Interviewer: The target is a STAS/SEC14 domain-containing protein from Hymenobacteraceae: MNIFHNSFIKLDYEPTTDVLSVNMPTVNVVNMSEVKHTLEIIVEHVRSYDVKRLLVDARKTEIEIDEDIYTAIVSEFSRSLMATRLQKVARIVSSSTVRENVVKKVYGENKLTLEFKNFTDIAPAMEWLVQRER

The starting nanobody, numbered sequentially, is: QVQLVESGGGLVQAGGSLRLSCAASGSIFSLVAIGWYRQAPGKQREVVATSFSGGYLFYADSVKGRFTISRDNDKNTVDLQMNNLKPEDTADYYCRAYIRISSGTILNYWGQGTQVTVSS

A model of the two together, with the target as the first chain:
């Protein structure tokens, strides 16, 4: 179910699996303020819908800014998510160029239990997100 | 066709303050992003702070809470107020800008740098 959209992103929420899904836009110097605002919108929706599982589709995302700026913005986003009741984040990428930095930031910054994992395809990402502990 | 000129560098004792300024001149339609980078001897150049159009201000973790970036779109300037300076802040500081020129194209420019030395 679409719960938010603008010219930049769409947020789809599935209540039966408690998964919020977003397609992340390309990041560049022109759109940086909109990207920052978009990340805040995502956190707002995670909080207000009490979302437990987040799917971030970044397969079409191109990073056209300095890597340390991008890493810092993603780290702030991850820290904001850890302050919610979110439990799992799956990120889908076409390559692994920044995933180690994101994983290290998520694990190093919070006392909350938030699981984070990168994937190259949507099916294994969804399977991991919705899997149950035995 | 666009020049960036930095000023305000110098020698300061640890705990002190400096204010850097960068002025952009030439054929400028708009200032898309402008900020400060630094390079210490033997190290790679790193971003310090960047002001993006639309209001987002980026700061490197090492300077958050101590440095403040401000821009003036009418004068095409950006300032960096540096407070509580540490010896680790010693570097050449460079202004960098992404500028939309009269053709609508966005080009990136660097200044020649200004030296900041923080003594212990």
């Amino acid at each position: 179910m679409n719960i938010f959209h603008n010219s930049f992103i769409k947020l789809d929420y599935e209540p039966t699996t408690d998964v919020l899904s977003v397609n992340m836009p390309t990041v560049n110097v022109v759109n940086m303020s909109e990207v920052k605002h978009t990340l805040e919108i995502i956190v707002e929706h995670v909080r207000s819908y009490d979302v437990k599982r987040l799917l971030v589709d970044a397969r079409k995302t191109e990073i056209e800014i300095d890597e340390d700026i991008y890493t810092a913005i993603v780290s702030e986003f991850s820290r904001s998510l850890m302050a919610t009741r979110l439990q799992k984040v799956a990120r889908i990428v076409s390559s692994s160029t920044v995933r180690e930095n994101v994983v290290k930031k998520v694990y190093g910054e919070n006392k909350l239990t938030l699981e984070f994992k990168n994937f190259t395809d949507i099916a294994p990402a969804m399977e991991w997100l919705v899997q149950r502990e035995r | 066709q666009v020049q960036l000129v930095e000023s305000g560098g110098g020698l300061v004792q640890a705990g002190g303050s400096l204010r850097l300024s960068c002025a952009a001149s030439g054929s400028i339609f708009s200032l898309v992003a402008i900020g400060w980078y630094r390079q210490a001897p033997g190290k790679q150049r790193e971003v310090v702070a960047t002001s993006f159009s639309g209001g987002y201000l980026f700061y490197a973790d090492s300077v958050k809470g101590r440095f403040t970036i401000s821009r003036d779109n009418d004068k095409n300037t950006v300032d960096l107020q540096m407070n509580n300076l540490k010896p680790e802040d010693t570097a050449d500081y460079y202004c960098r800008a992404y500028i939309r020129i009269s053709s609508g194209t966005i080009l990136n420019y660097w200044g020649q740098g200004t030296q900041v030395t923080v003594s212990s």

Designer: Every structure and outcome here comes from a computational prediction rather than an assay.

Interviewer: What does the first step, S53K+G54V in CDR2, do?

Designer: Predicted affinity falls sharply. In the parent, the best design so far, Ser53 makes a backbone hydrogen bond with target Ser33, which Gly54 grazes. The variant has no reliable pose; perhaps branched valine strains this turn.

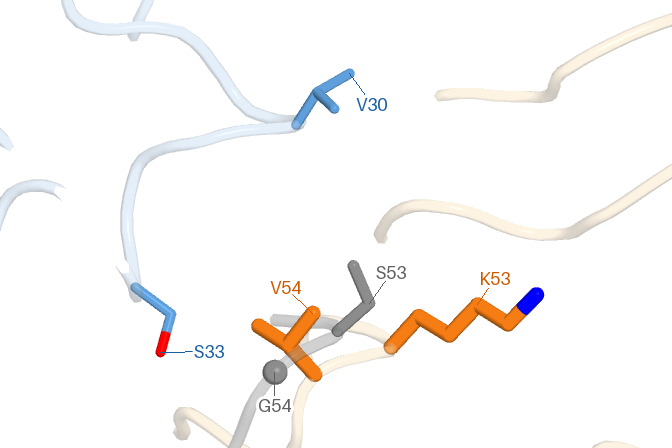
S53K+G54V near target Val30 and Ser33, with old side chains gray, new ones orange and target residues blue. Each close-up shows one of several predicted models, with close polar atoms joined by dashes; the text counts only contacts that most of the models share.

Interviewer: And Y56L+F58Y, further along CDR2?

Designer: It ranks far lower. The parent's Tyr56 covers target Met32, Ser33, Lys36 and Ile73, while its Phe58 meets target Asp68, Ile69 and Ala72. Leucine may not replace that broad ring, though the variant's placement is uncertain.

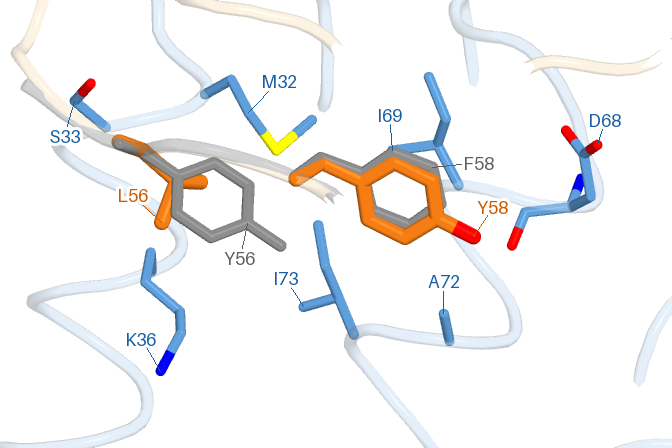
Y56L+F58Y overlaid on the parent's pose, near target Met32, Lys36, Ile69 and Ala72.

Interviewer: What about T50I+S103R?

Designer: Predicted affinity rises, making this the parent. In CDR2, Thr50 only brushes target Ile69, whereas Ile50 packs against it, although binder Val47 loses that contact. Position 103 in CDR3 has no steady partner either way, so the hydrophobic pairing is the likelier explanation.

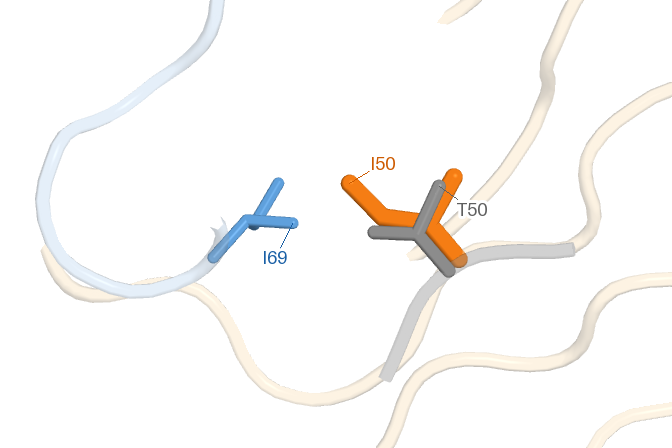
T50I beside target Ile69.

Interviewer: How does F52V+G55T+Y56M fare?

Designer: It scores far below the parent, with no dependable pose. Binder Phe52 normally lies against target Val29, Met32 and Ile69, sharing Met32 with binder Tyr56. Removing both rings and a flexible glycine plausibly undermines CDR2's fit.

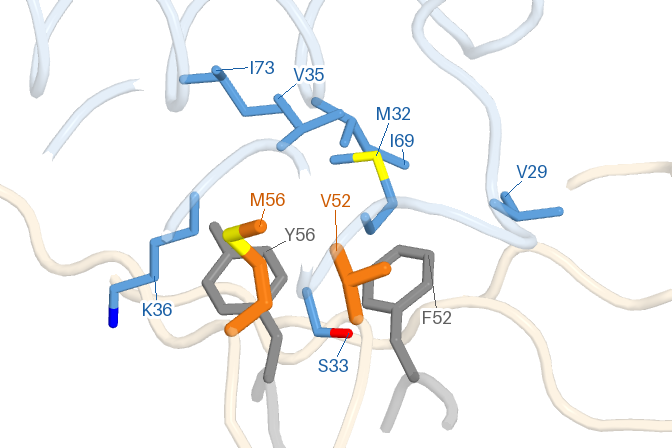
Y56M+F52V near target Val29, Met32, Lys36 and Ile69.

Interviewer: And S53M+G54N+F58D+R100W?

Designer: The predicted effect is strongly negative. The parent's Phe58 rests on target Ile69 and Ala72, a nonpolar patch ill suited to aspartate. Without a trustworthy pose, though, the mutations near target Ser33 and Val30 remain suspects too.

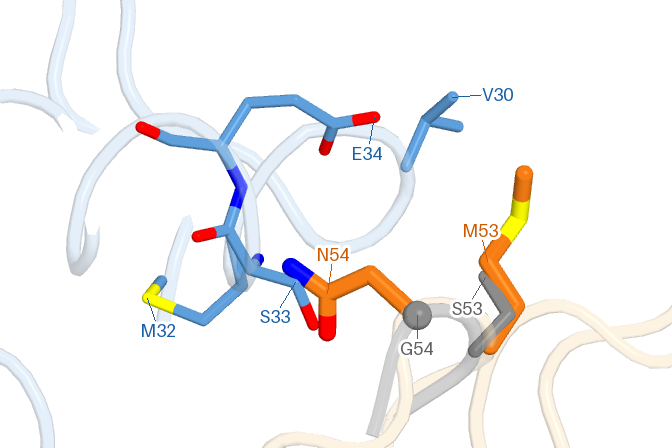
G54N+S53M overlaid on the parent's pose, near target Val30, Met32 and Ser33.

Interviewer: What happens with Y98W+N108R in CDR3?

Designer: Predicted affinity is essentially unchanged, so the parent stays. Either ring at binder position 98 contacts target Val29. Position 108 goes from having no steady partner to merely skimming target Glu64, apparently adding little.

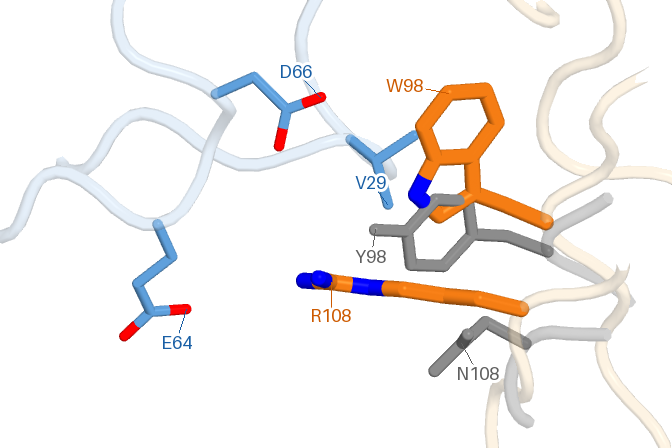
Y98W+N108R near target Val29, Glu64 and Asp66.

Interviewer: And S53I+F58L+Y98W?

Designer: This outperforms the parent in silico and replaces it. Binder Ile53 keeps the backbone bond to target Ser33. The smaller Leu58 retains target Ala72 but releases Ile69, which binder Trp98 now reaches alongside Val29, so the size changes may complement each other. Binder Tyr56 also gains a hydrogen bond to target Glu76, and framework Asp61 a salt bridge to target Arg79.

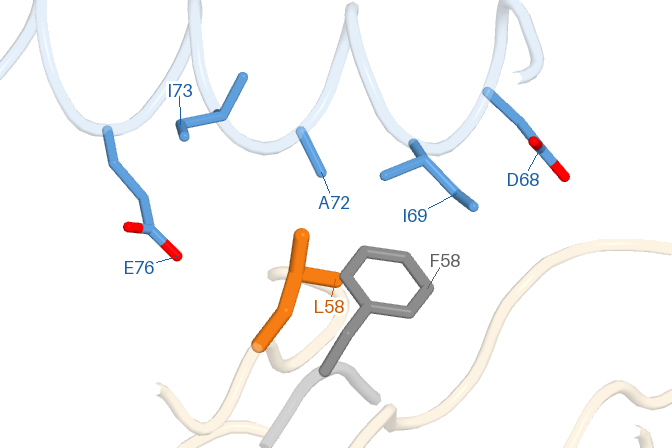
F58L near target Ile69, Ala72 and Glu76.

Interviewer: What does G54P+Y56R+L58Y do?

Designer: It ranks far lower and cannot be placed reliably. Proline may distort the turn beside target Ser33, while arginine replaces a packing ring with positive charge near target Lys36. Tyrosine also adds bulk by target Ala72.

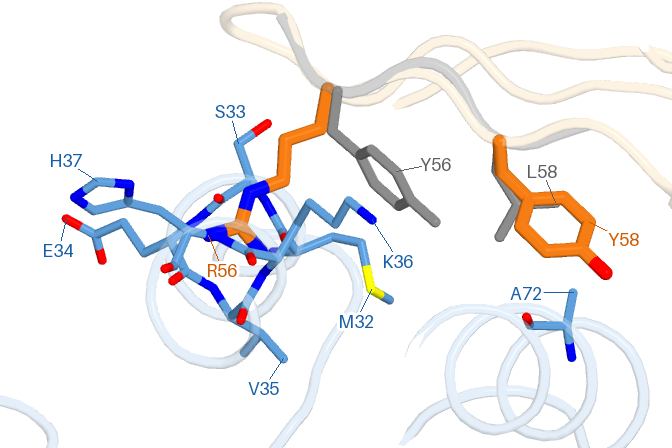
Y56R+L58Y overlaid on the parent's pose, near target Met32, Lys36 and Ala72.

Interviewer: How about S30R+V32N+I106S+N108R?

Designer: It scores above the parent and is carried forward. In CDR3, Arg108 forms a salt bridge with target Asp66, where asparagine has no steady contact. CDR1's Asn32 preserves valine's packing against target Val29 and Val30, while binder positions 30 and 106 make little or no contact. Framework Tyr37 gains a hydrogen bond to target Asp68, though binder Tyr56 loses its bond to Glu76. The charge pair plausibly helps, but this step doesn't isolate it.

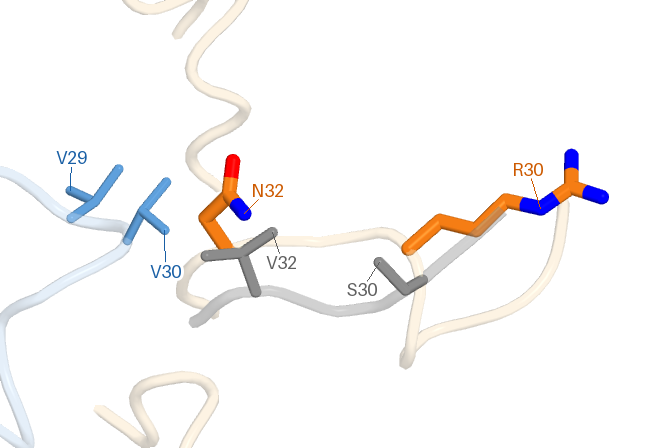
V32N+S30R with target Val29 and Val30.

Interviewer: And F52I+R96L+G104R?

Designer: Predicted affinity falls steeply, and the pose shifts. Leucine cannot keep binder Arg96's salt bridge with target Asp66, and position 52 trades target Val29 for Ile73. Binder Arg104 swaps glycine's backbone bond to target Glu64 for a bond to Ile63's backbone, and approaches target Arg99, which may repel it.

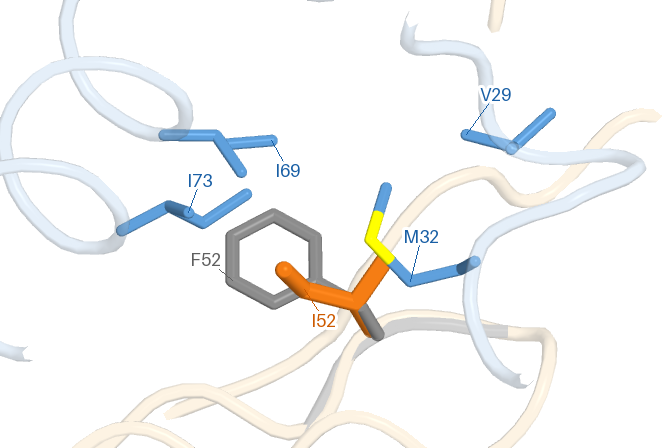
F52I with the parent overlaid on the new pose, near target Val29, Met32, Ile69 and Ile73.

Interviewer: What comes of G54S+Y56F+R108N?

Designer: It underperforms heavily in silico. Binder Phe56 keeps tyrosine's packing, but the backbone bonds from positions 53 through 56 to target Ser33 all vanish. Binder Asn108 also gives up the bridge to target Asp66. Either loss could matter.

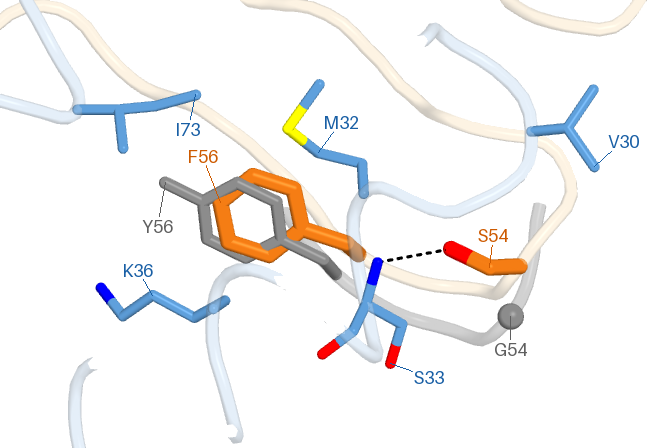
Y56F+G54S near target Met32, Ser33 and Lys36.

Interviewer: And F29S+L58F+W98F+I99R?

Designer: The predicted effect is negative. Binder Phe98 still touches target Val29 but no longer reaches Ile69, and it lacks the ring NH that tryptophan offers target Asp66. That seems the likeliest cause, since binder position 58 keeps target Ala72, and positions 29 and 99 have no steady partners.

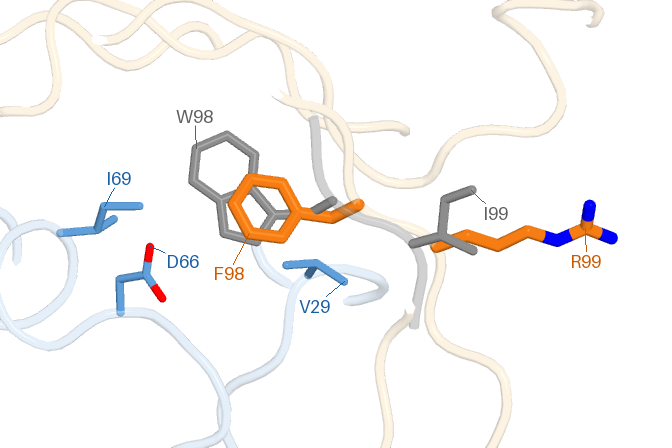
W98F+I99R with target Val29, Asp66 and Ile69.

Interviewer: How does F52L+I53L+G54S+S106V compare?

Designer: It scores far below the parent, without a credible pose. These modest substitutions may disturb both binder Phe52's hydrophobic packing and the turn bonded to target Ser33. The parent's Ser106 only grazes target Val29.

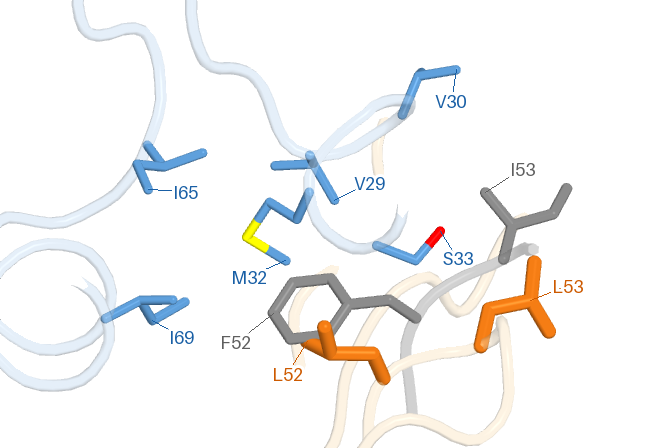
F52L+I53L near target Val29, Val30, Met32, Ser33 and Ile69.

Interviewer: What about N32P+G104A?

Designer: It ranks lower. Binder Pro32 still lies against target Val29 and Val30, but binder Ala104 loses glycine's backbone bond to target Glu64. Binder Gly54's bond to target Ser33 disappears too. Both replacements restrict the backbone, possibly compromising the loops' fit.

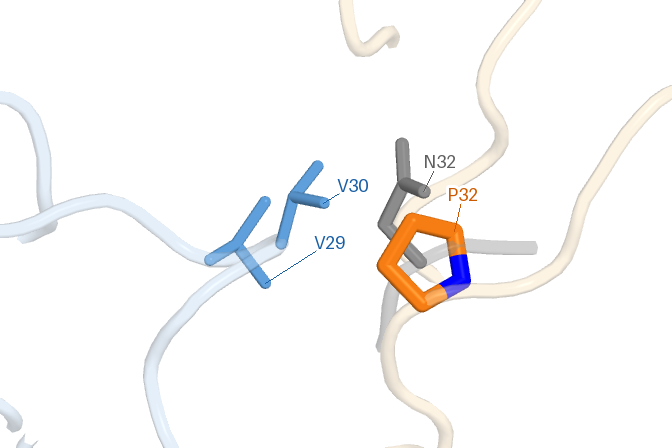
N32P beside target Val29 and Val30.

Interviewer: And F52P+G55K+R96Y?

Designer: Predicted affinity falls a long way, and no convincing pose emerges. The mutations remove the ring on target Met32, a glycine bonded to target Ser33 and a charge paired with target Asp66. Their effects can't be separated.

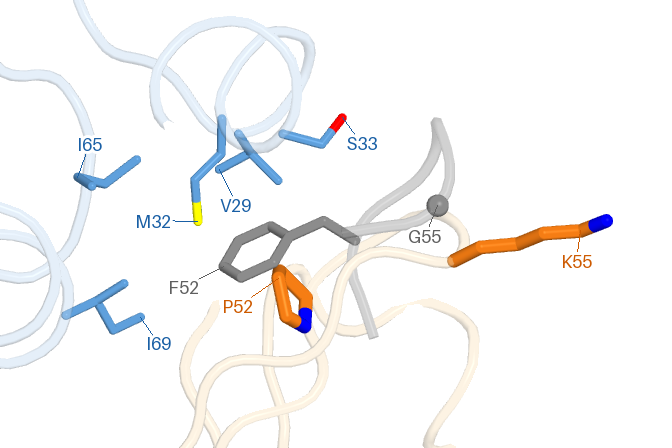
F52P+G55K near target Val29, Met32, Ser33 and Ile69.

Interviewer: What does R96Y+R108N do?

Designer: The predicted effect is large and negative. Both parent arginines form salt bridges with target Asp66. Binder Tyr96 instead leans on target Ile69, and binder Asn108 has no steady partner, suggesting that added packing cannot replace the charge pairing.

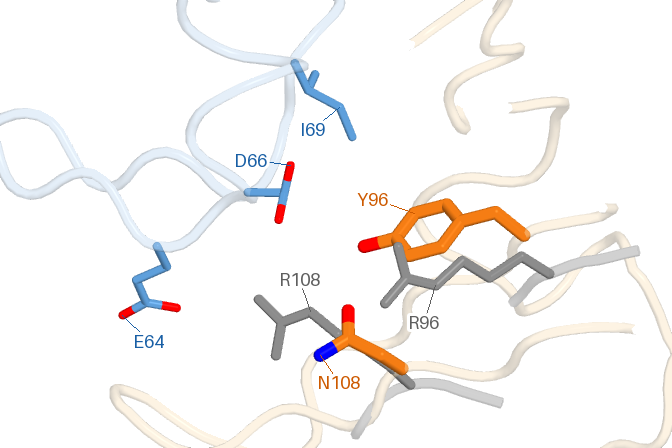
R96Y+R108N near target Glu64, Asp66 and Ile69.

Interviewer: And N32S+G55N+R96K+R100G?

Designer: It ranks much lower. Binder Lys96 preserves the bridge to target Asp66, which points to the other mutations. Gly100 loses arginine's packing on target Asn28 and Val30 and its bridge to Glu64. Binder Ser32 lets go of target Val29 and Val30, and binder Asn55 loses the backbone bond to target Ser33.

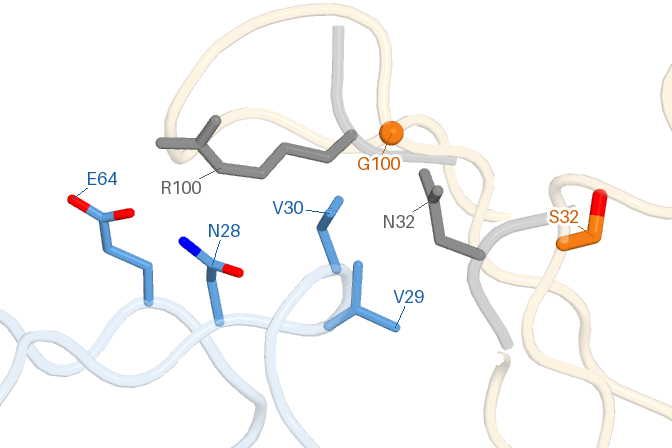
R100G+N32S near target Asn28, Val29, Val30 and Glu64.

Interviewer: Which design is best overall?

Designer: The one combining T50I+S103R, S53I+F58L+Y98W and S30R+V32N+I106S+N108R. It ranks far higher than the start, with a confidently predicted interface: QVQLVESGGGLVQAGGSLRLSCAASGSIFRLNAIGWYRQAPGKQREVVAISFIGGYLLYADSVKGRFTISRDNDKNTVDLQMNNLKPEDTADYYCRAWIRISRGTSLRYWGQGTQVTVSS

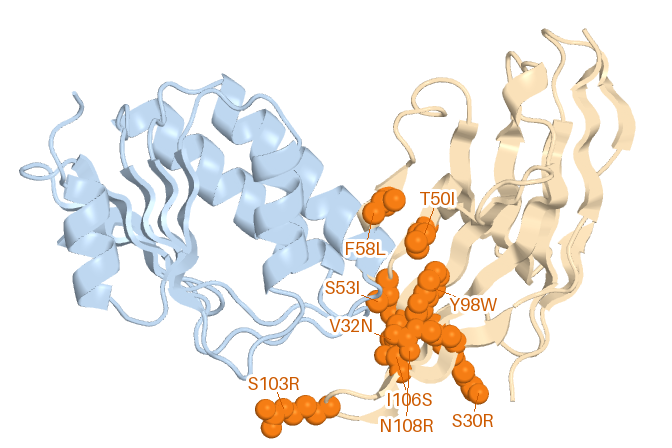
The final complex, with the target pale blue, the binder pale orange and side chains that differ from the start as orange spheres.

Interviewer: What does this target want from a binder?

Designer: The predictions favor hydrophobic cover for target Val29, Met32 and Ile69, supplied by binder Ile50 and the rings of Phe52, Tyr56 and Trp98. Leucine suffices at binder position 58. They also favor glycines at 54 and 55, where CDR2's backbone bonds to target Ser33, and at 104, beside target Glu64.

The target's acidic loop appears to want positive partners: binder Arg96 and Arg108 for its Asp66, Arg100 for its Glu64, and Arg103 for its Glu62.

Since the mutations all come in groups, individual preferences are inferences. Still, the predictions argue against shrinking those rings, replacing those glycines or removing the charges around target Asp66.